# Designing a nanobody against a Corynebacterium DUF3168 protein

The target is a DUF3168 domain-containing protein from Corynebacterium, possibly just one domain of it.

Target sequence: MTDQRWGFPAHDDVVMNLLEDTFDTELVWVGSWEPDQDTADEYLATVIVTDNGYNTIDEERWATVEIEVQAEKRADAKRLAAEVATVLNALPGRDVRGVLVDDVVENTGPRMVGDIDHTKRTYGMVYTLAFRKQIVEGD

Starting nanobody: EVQLVESGGGLVQAGGSLRLSCVASGITLSDDILAWYRQPPGNERDWVATIGPFFKDYADSVKGRFTVSRDNAKNTLYLQMNSLEPEDTATYYCWDQDNGIWGQGTLVTVSS

The two are predicted to dock like this:
């Protein structure tokens, strides 16, 4: 945490940090890419947070993430997706490891994603987060 | 009849601790998403903490001082409150998100 800058946070990192700080990471893997099968098998479920771009309007950044929840059992994936949605919808006005999140918009709430050809059940959701410029950690 | 019944409230000095309980009847809490809210005198109901099978989350004002937990064998939700401050004075309610049910509340008063 030695490099700081005035700017906008990396929104996918903010969401991954939030989920790591609130979920049981012995049960749930969180990352920005799909883990290999051996890694995925060590967890009850995986949560994949994908950077889906941003717009900057009037010194505010509106940044979107796509979140996919995967589990072997549909009930687990559905439950975990509801929990992720609950955590994100409670985030407006709160701090994630020193990063203030001004607002959260649920673009698409949890829905089952076509997984007919997969051994895992997948729920997808889309959220947009609003940030002001602030002091943030460098990459 | 489905009910959530809070208990454990009372008068405590600042810096003290209390443990609130919320016992469910007529439903099983199991894997429900459950929460604690509080309503300070003359104010709106504020979110305090939420717990699910995979997560716990807390309002910034209570992080590090309050711990939410559950005991499914006793069908009970708990809130451990440490380092209490006068600003924690409120009626505390439990809420079951899955069933949309509120408890009746238990009063906590923190004196200086």

The site includes the target's helical residues T22, R79, L80, E83, T86 and V87, loop residues F23, D24, L27 and L44, and strand residues V28, R94 and D95. Numbering is sequential along each chain, rather than following an antibody scheme. All structures and effects here are computed predictions, with no binding measured. Each round mutates the best design so far and is compared with it.

## Round 1

What does I33→Q do in the nanobody's CDR1?

It is predicted to weaken binding greatly, so I33 stays. Isoleucine packs against target E83, whereas the glutamine variant cannot be placed reliably. A branched, nonpolar side chain may suit this spot better than a flexible amide.

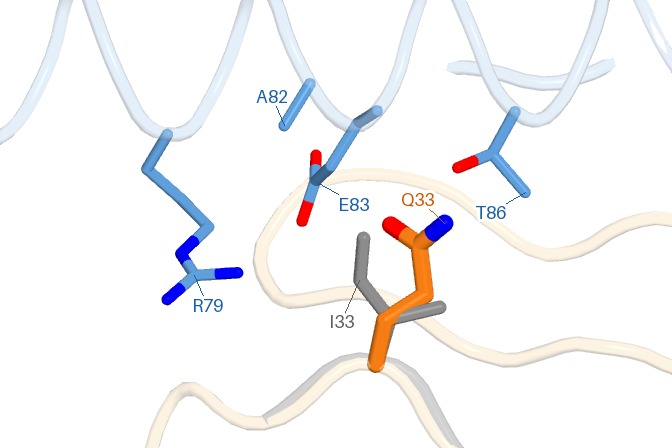
I33→Q overlaid on the earlier pose near target R79, A82, E83 and T86, with the old side chain gray, the new one orange and target residues blue. In every panel, a dashed line is a polar contact in that particular model; the description keeps to bonds found in a majority of the models.

## Round 2

How does F54→Y in CDR2 fare?

It is predicted to strengthen binding and is kept. Like phenylalanine, tyrosine nestles against target F23, L27, L44, L80 and E83, with backbone hydrogen bonds to D24 and E83. Contact with V28 drops away and the hydroxyl has no evident partner, so the contacts leave the gain unexplained.

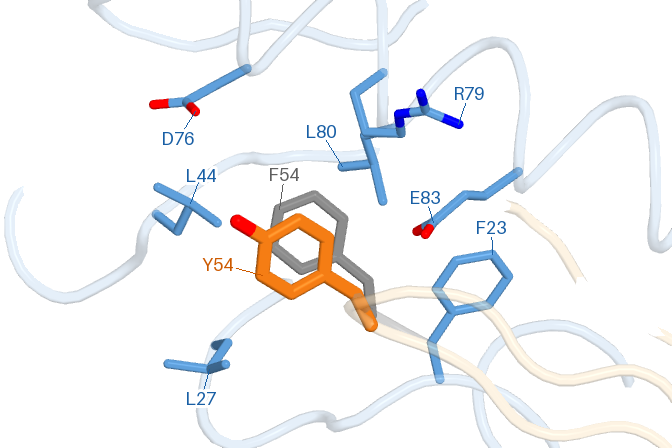
F54→Y among target F23, L27, L44, L80 and E83.

## Round 3

What follows from P53→V in CDR2?

The complex is predicted to be stabilized, and V53 carries forward. Proline rests against target R79 and E83. Valine keeps the R79 contact and makes a backbone hydrogen bond to E83. Proline lacks a backbone NH, so supplying one plausibly explains the gain.

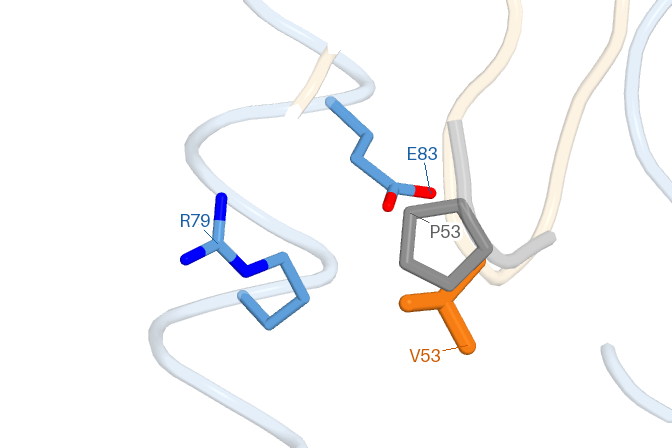
P53→V beside target R79 and E83.

## Round 4

What is the effect of D57→F in CDR2?

It is predicted to destabilize the complex severely, so D57 remains. Aspartate touches target T22 and forms a salt bridge with R94. Phenylalanine lies against T22, A90 and R94 but cannot pair with the charge. Nanobody D60 also loses its packing on R94 and approaches the similarly charged target D95. The new packing apparently cannot repay these losses.

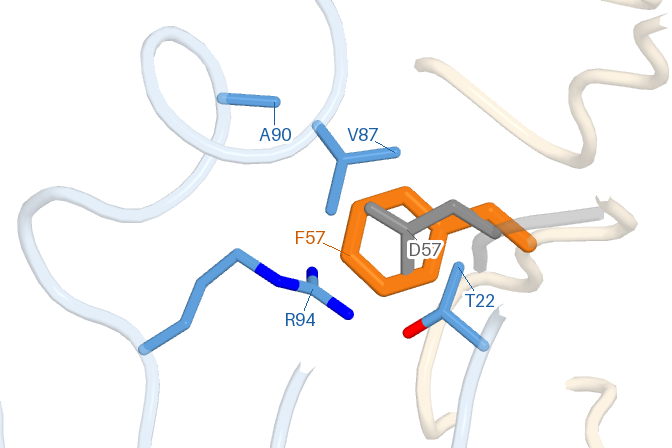
D57→F near target T22, V87, A90 and R94.

## Round 5

How does the design respond to Y54→L in CDR2?

Predicted binding weakens sharply, and Y54 is retained. Tyrosine sits in a largely hydrophobic pocket that includes target F23, V28, L44 and L80. With leucine, no dependable pose emerges. Hydrophobicity alone seems insufficient, perhaps because the pocket needs a broad, flat ring.

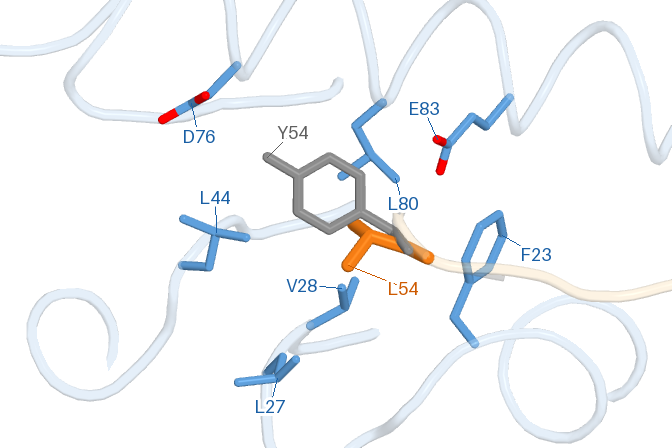
Y54→L amid target F23, L27, V28, L44 and L80.

## Round 6

What happens with G52→Y in CDR2?

The mutation is predicted to destabilize the complex greatly and is dropped. Glycine only grazes target E83, and the tyrosine variant's placement is uncertain. There may be no room for a ring, or the loop may need glycine's backbone freedom.

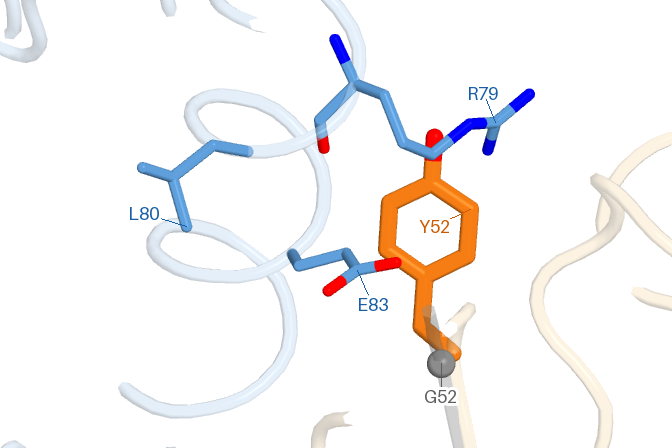
G52→Y overlaid on the earlier pose near target R79, L80 and E83.

## Round 7

What does F55→M change in CDR2?

It is predicted to strengthen binding and joins the best design so far. Phenylalanine contacts target F23, E83, T86 and V87, and methionine keeps all but T86. Its flexible, nonpolar chain may fit this surface more comfortably, though the contacts alone do not explain the gain.

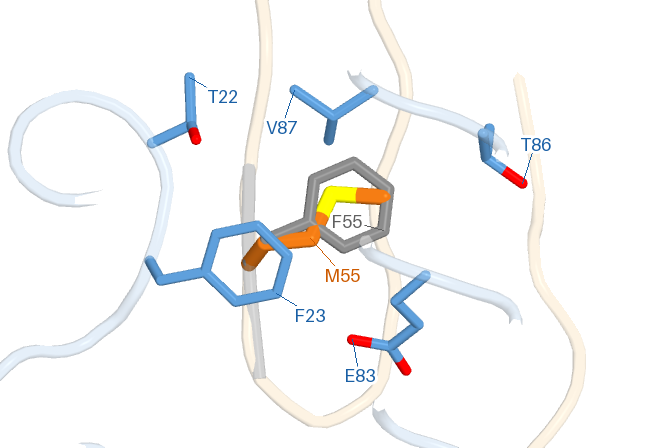
F55→M beside target F23, E83, T86 and V87.

## Round 8

How does I33→D in CDR1 turn out?

A large weakening of binding is predicted, so it is discarded. Isoleucine now lies against target A82, E83 and T86, while aspartate yields no trustworthy pose. Repulsion from E83 could contribute, but neutral glutamine also fares badly, suggesting that lost nonpolar packing is the shared problem.

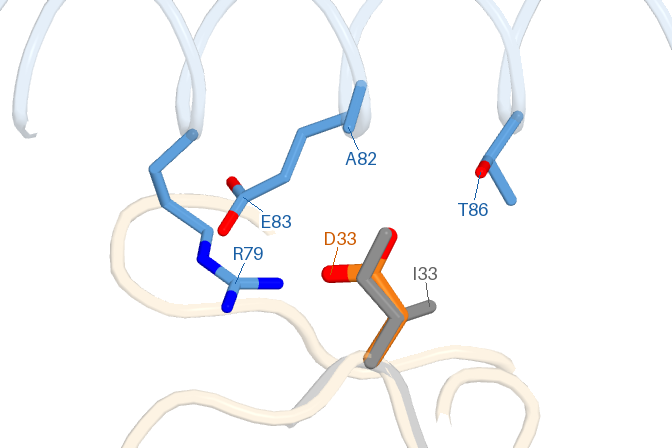
I33→D overlaid on the earlier pose near target A82, E83 and T86.

## Round 9

What comes of M55→P in CDR2?

It is predicted to destabilize the complex heavily, and M55 stays. Methionine covers target F23, E83 and V87, but the proline variant has no reliable docking position. Proline has less reach and may distort the backbone between nanobody Y54 and K56, which both hydrogen-bond to the target.

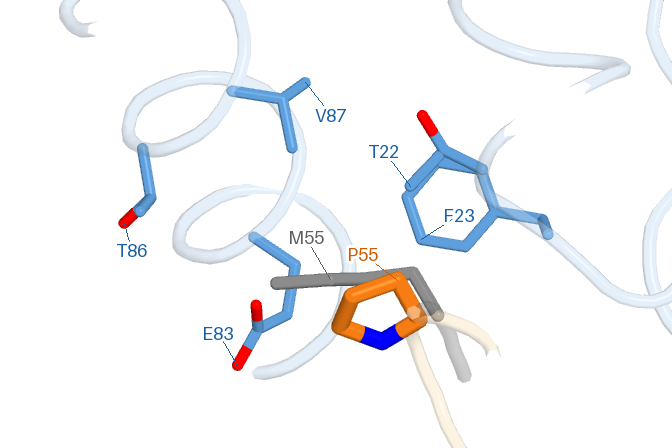
M55→P near target F23, E83 and V87.

## Round 10

Where does T50→A in CDR2 leave the design?

Predicted binding is essentially unchanged, and T50 is kept. Threonine merely brushes target T86, and alanine makes no consistent contact. Nanobody M55 gains packing on T86 and a backbone hydrogen bond to E83, without net benefit.

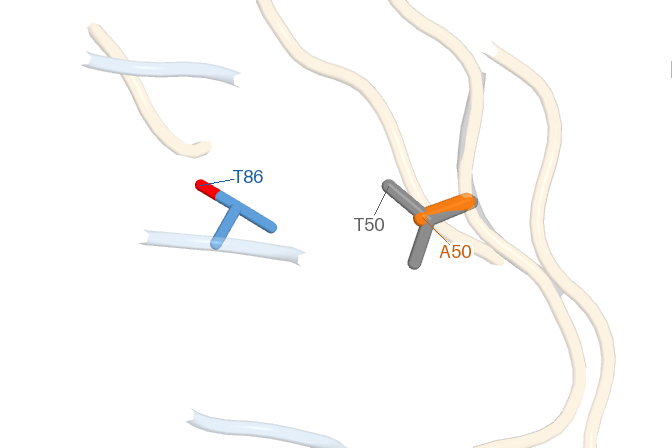
T50→A near target T86.

## Round 11

What results from K56→E in CDR2?

The complex is predicted to be about as stable, so K56 remains. Both residues hydrogen-bond to target T22 from backbone to backbone, which probably explains why reversing the charge matters little. Nanobody M55 also picks up contact with T22.

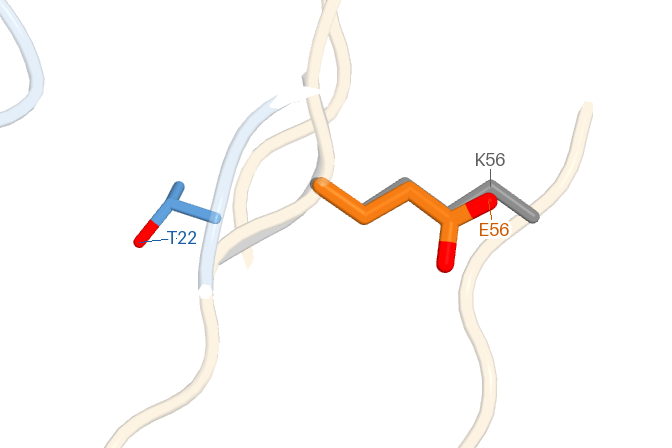
K56→E beside target T22.

## Round 12

How does D57→W in CDR2 compare?

It is predicted to weaken binding and is set aside. Tryptophan spreads across target L18, T22, V87, A90 and R94, but aspartate's salt bridge to R94 disappears, as does nanobody Y58's backbone hydrogen bond to it. The penalty is milder than with phenylalanine, so bulk alone is an unlikely cause.

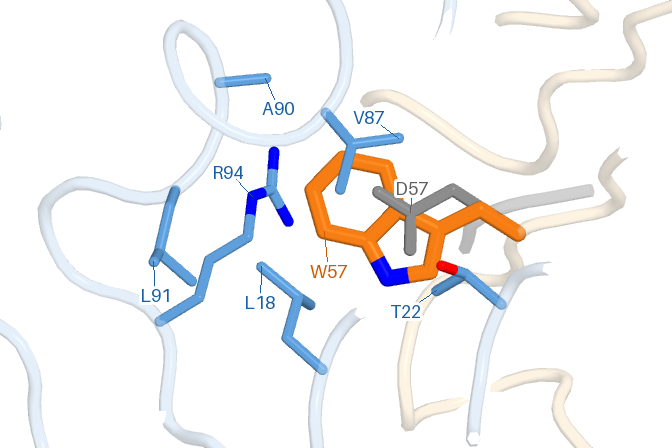
D57→W among target L18, T22, V87, A90 and R94.

## Round 13

What about D57→Q in CDR2?

This mutation is predicted to destabilize the complex, so D57 stands. Glutamine touches target T22 and V87 and hydrogen-bonds to the V87 backbone, but forms no salt bridge with R94. As with both aromatic replacements, nanobody D60 moves near target D95. Losing the charge pair is the likeliest common cause.

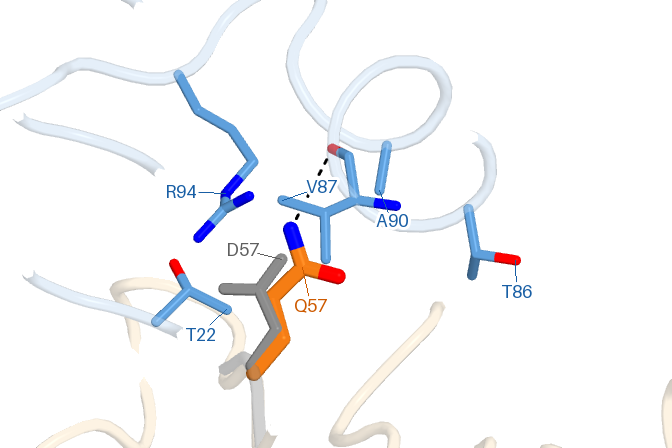
D57→Q near target T22, V87 and R94.

## Round 14

What does D32→S do in CDR1?

It is predicted to leave binding much the same and is not adopted. Aspartate and serine each only skim target R79, so this charge seems to contribute little.

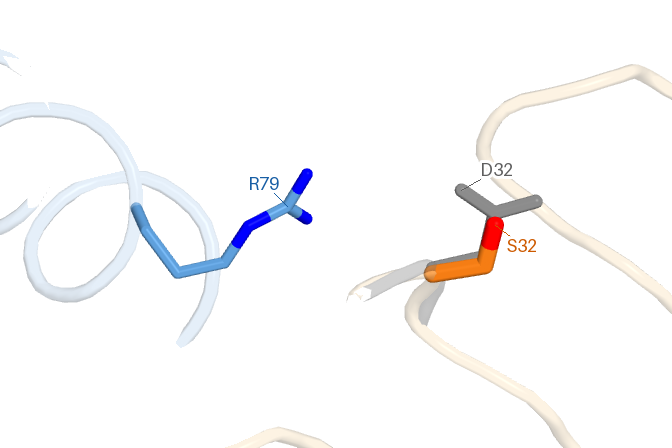
D32→S near target R79.

## Round 15

How does D31→E in CDR1 perform?

The predicted stability of the complex hardly shifts, and D31 stays. Aspartate has a backbone hydrogen bond to target R79, while the longer glutamate instead packs against it and forms a salt bridge. The trade appears roughly even, perhaps because nanobody D98 already pairs with R79.

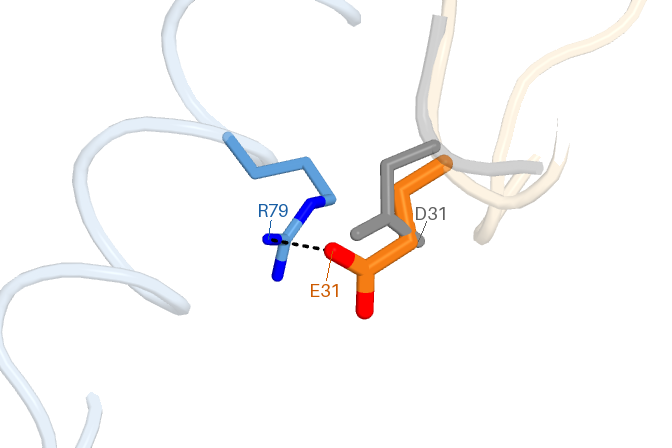
D31→E beside target R79.

## Round 16

What is the outcome of Y54→F in CDR2?

Binding is predicted to stay about level, so Y54 remains. Phenylalanine preserves the pocket contacts and backbone hydrogen bonds and adds target L27. Tyrosine's edge in round 2 does not recur with V53 and M55 present, suggesting that the ring matters more than the hydroxyl.

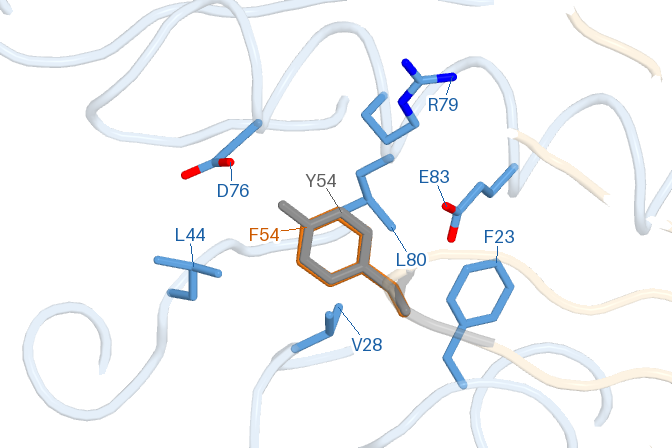
Y54→F among target F23, V28, L44, L80 and E83.

## What this target wants

The best design overall combines P53→V, F54→Y and F55→M. It is predicted to bind far more strongly than the start, with a confidently modelled interface.

Final nanobody: EVQLVESGGGLVQAGGSLRLSCVASGITLSDDILAWYRQPPGNERDWVATIGVYMKDYADSVKGRFTVSRDNAKNTLYLQMNSLEPEDTATYYCWDQDNGIWGQGTLVTVSS

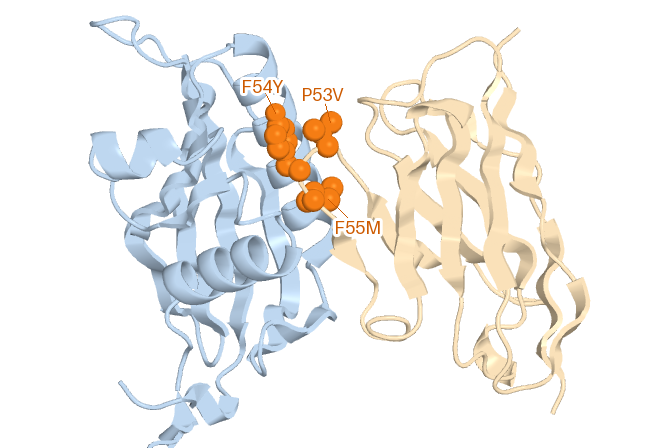
The final complex, with the target pale blue, the nanobody pale orange and side chains that differ from the start as orange spheres.

The predictions favor an interface built around CDR2. They favor an aromatic ring at nanobody position 54 for the target's F23, L44 and L80 pocket, valine at 53 with a backbone hydrogen bond to target E83, and flexible, nonpolar methionine at 55 against target F23 and V87. They also favor glycine at 52, aspartate at 57 to pair with target R94, and isoleucine at 33 against the helix bearing E83. Nanobody positions 31, 32, 50 and 56 tolerate the mutations tried.

The predictions argue against polar residues at 33, a bulky ring at 52, leucine at 54, proline at 55, and giving up the charge at 57 for extra packing.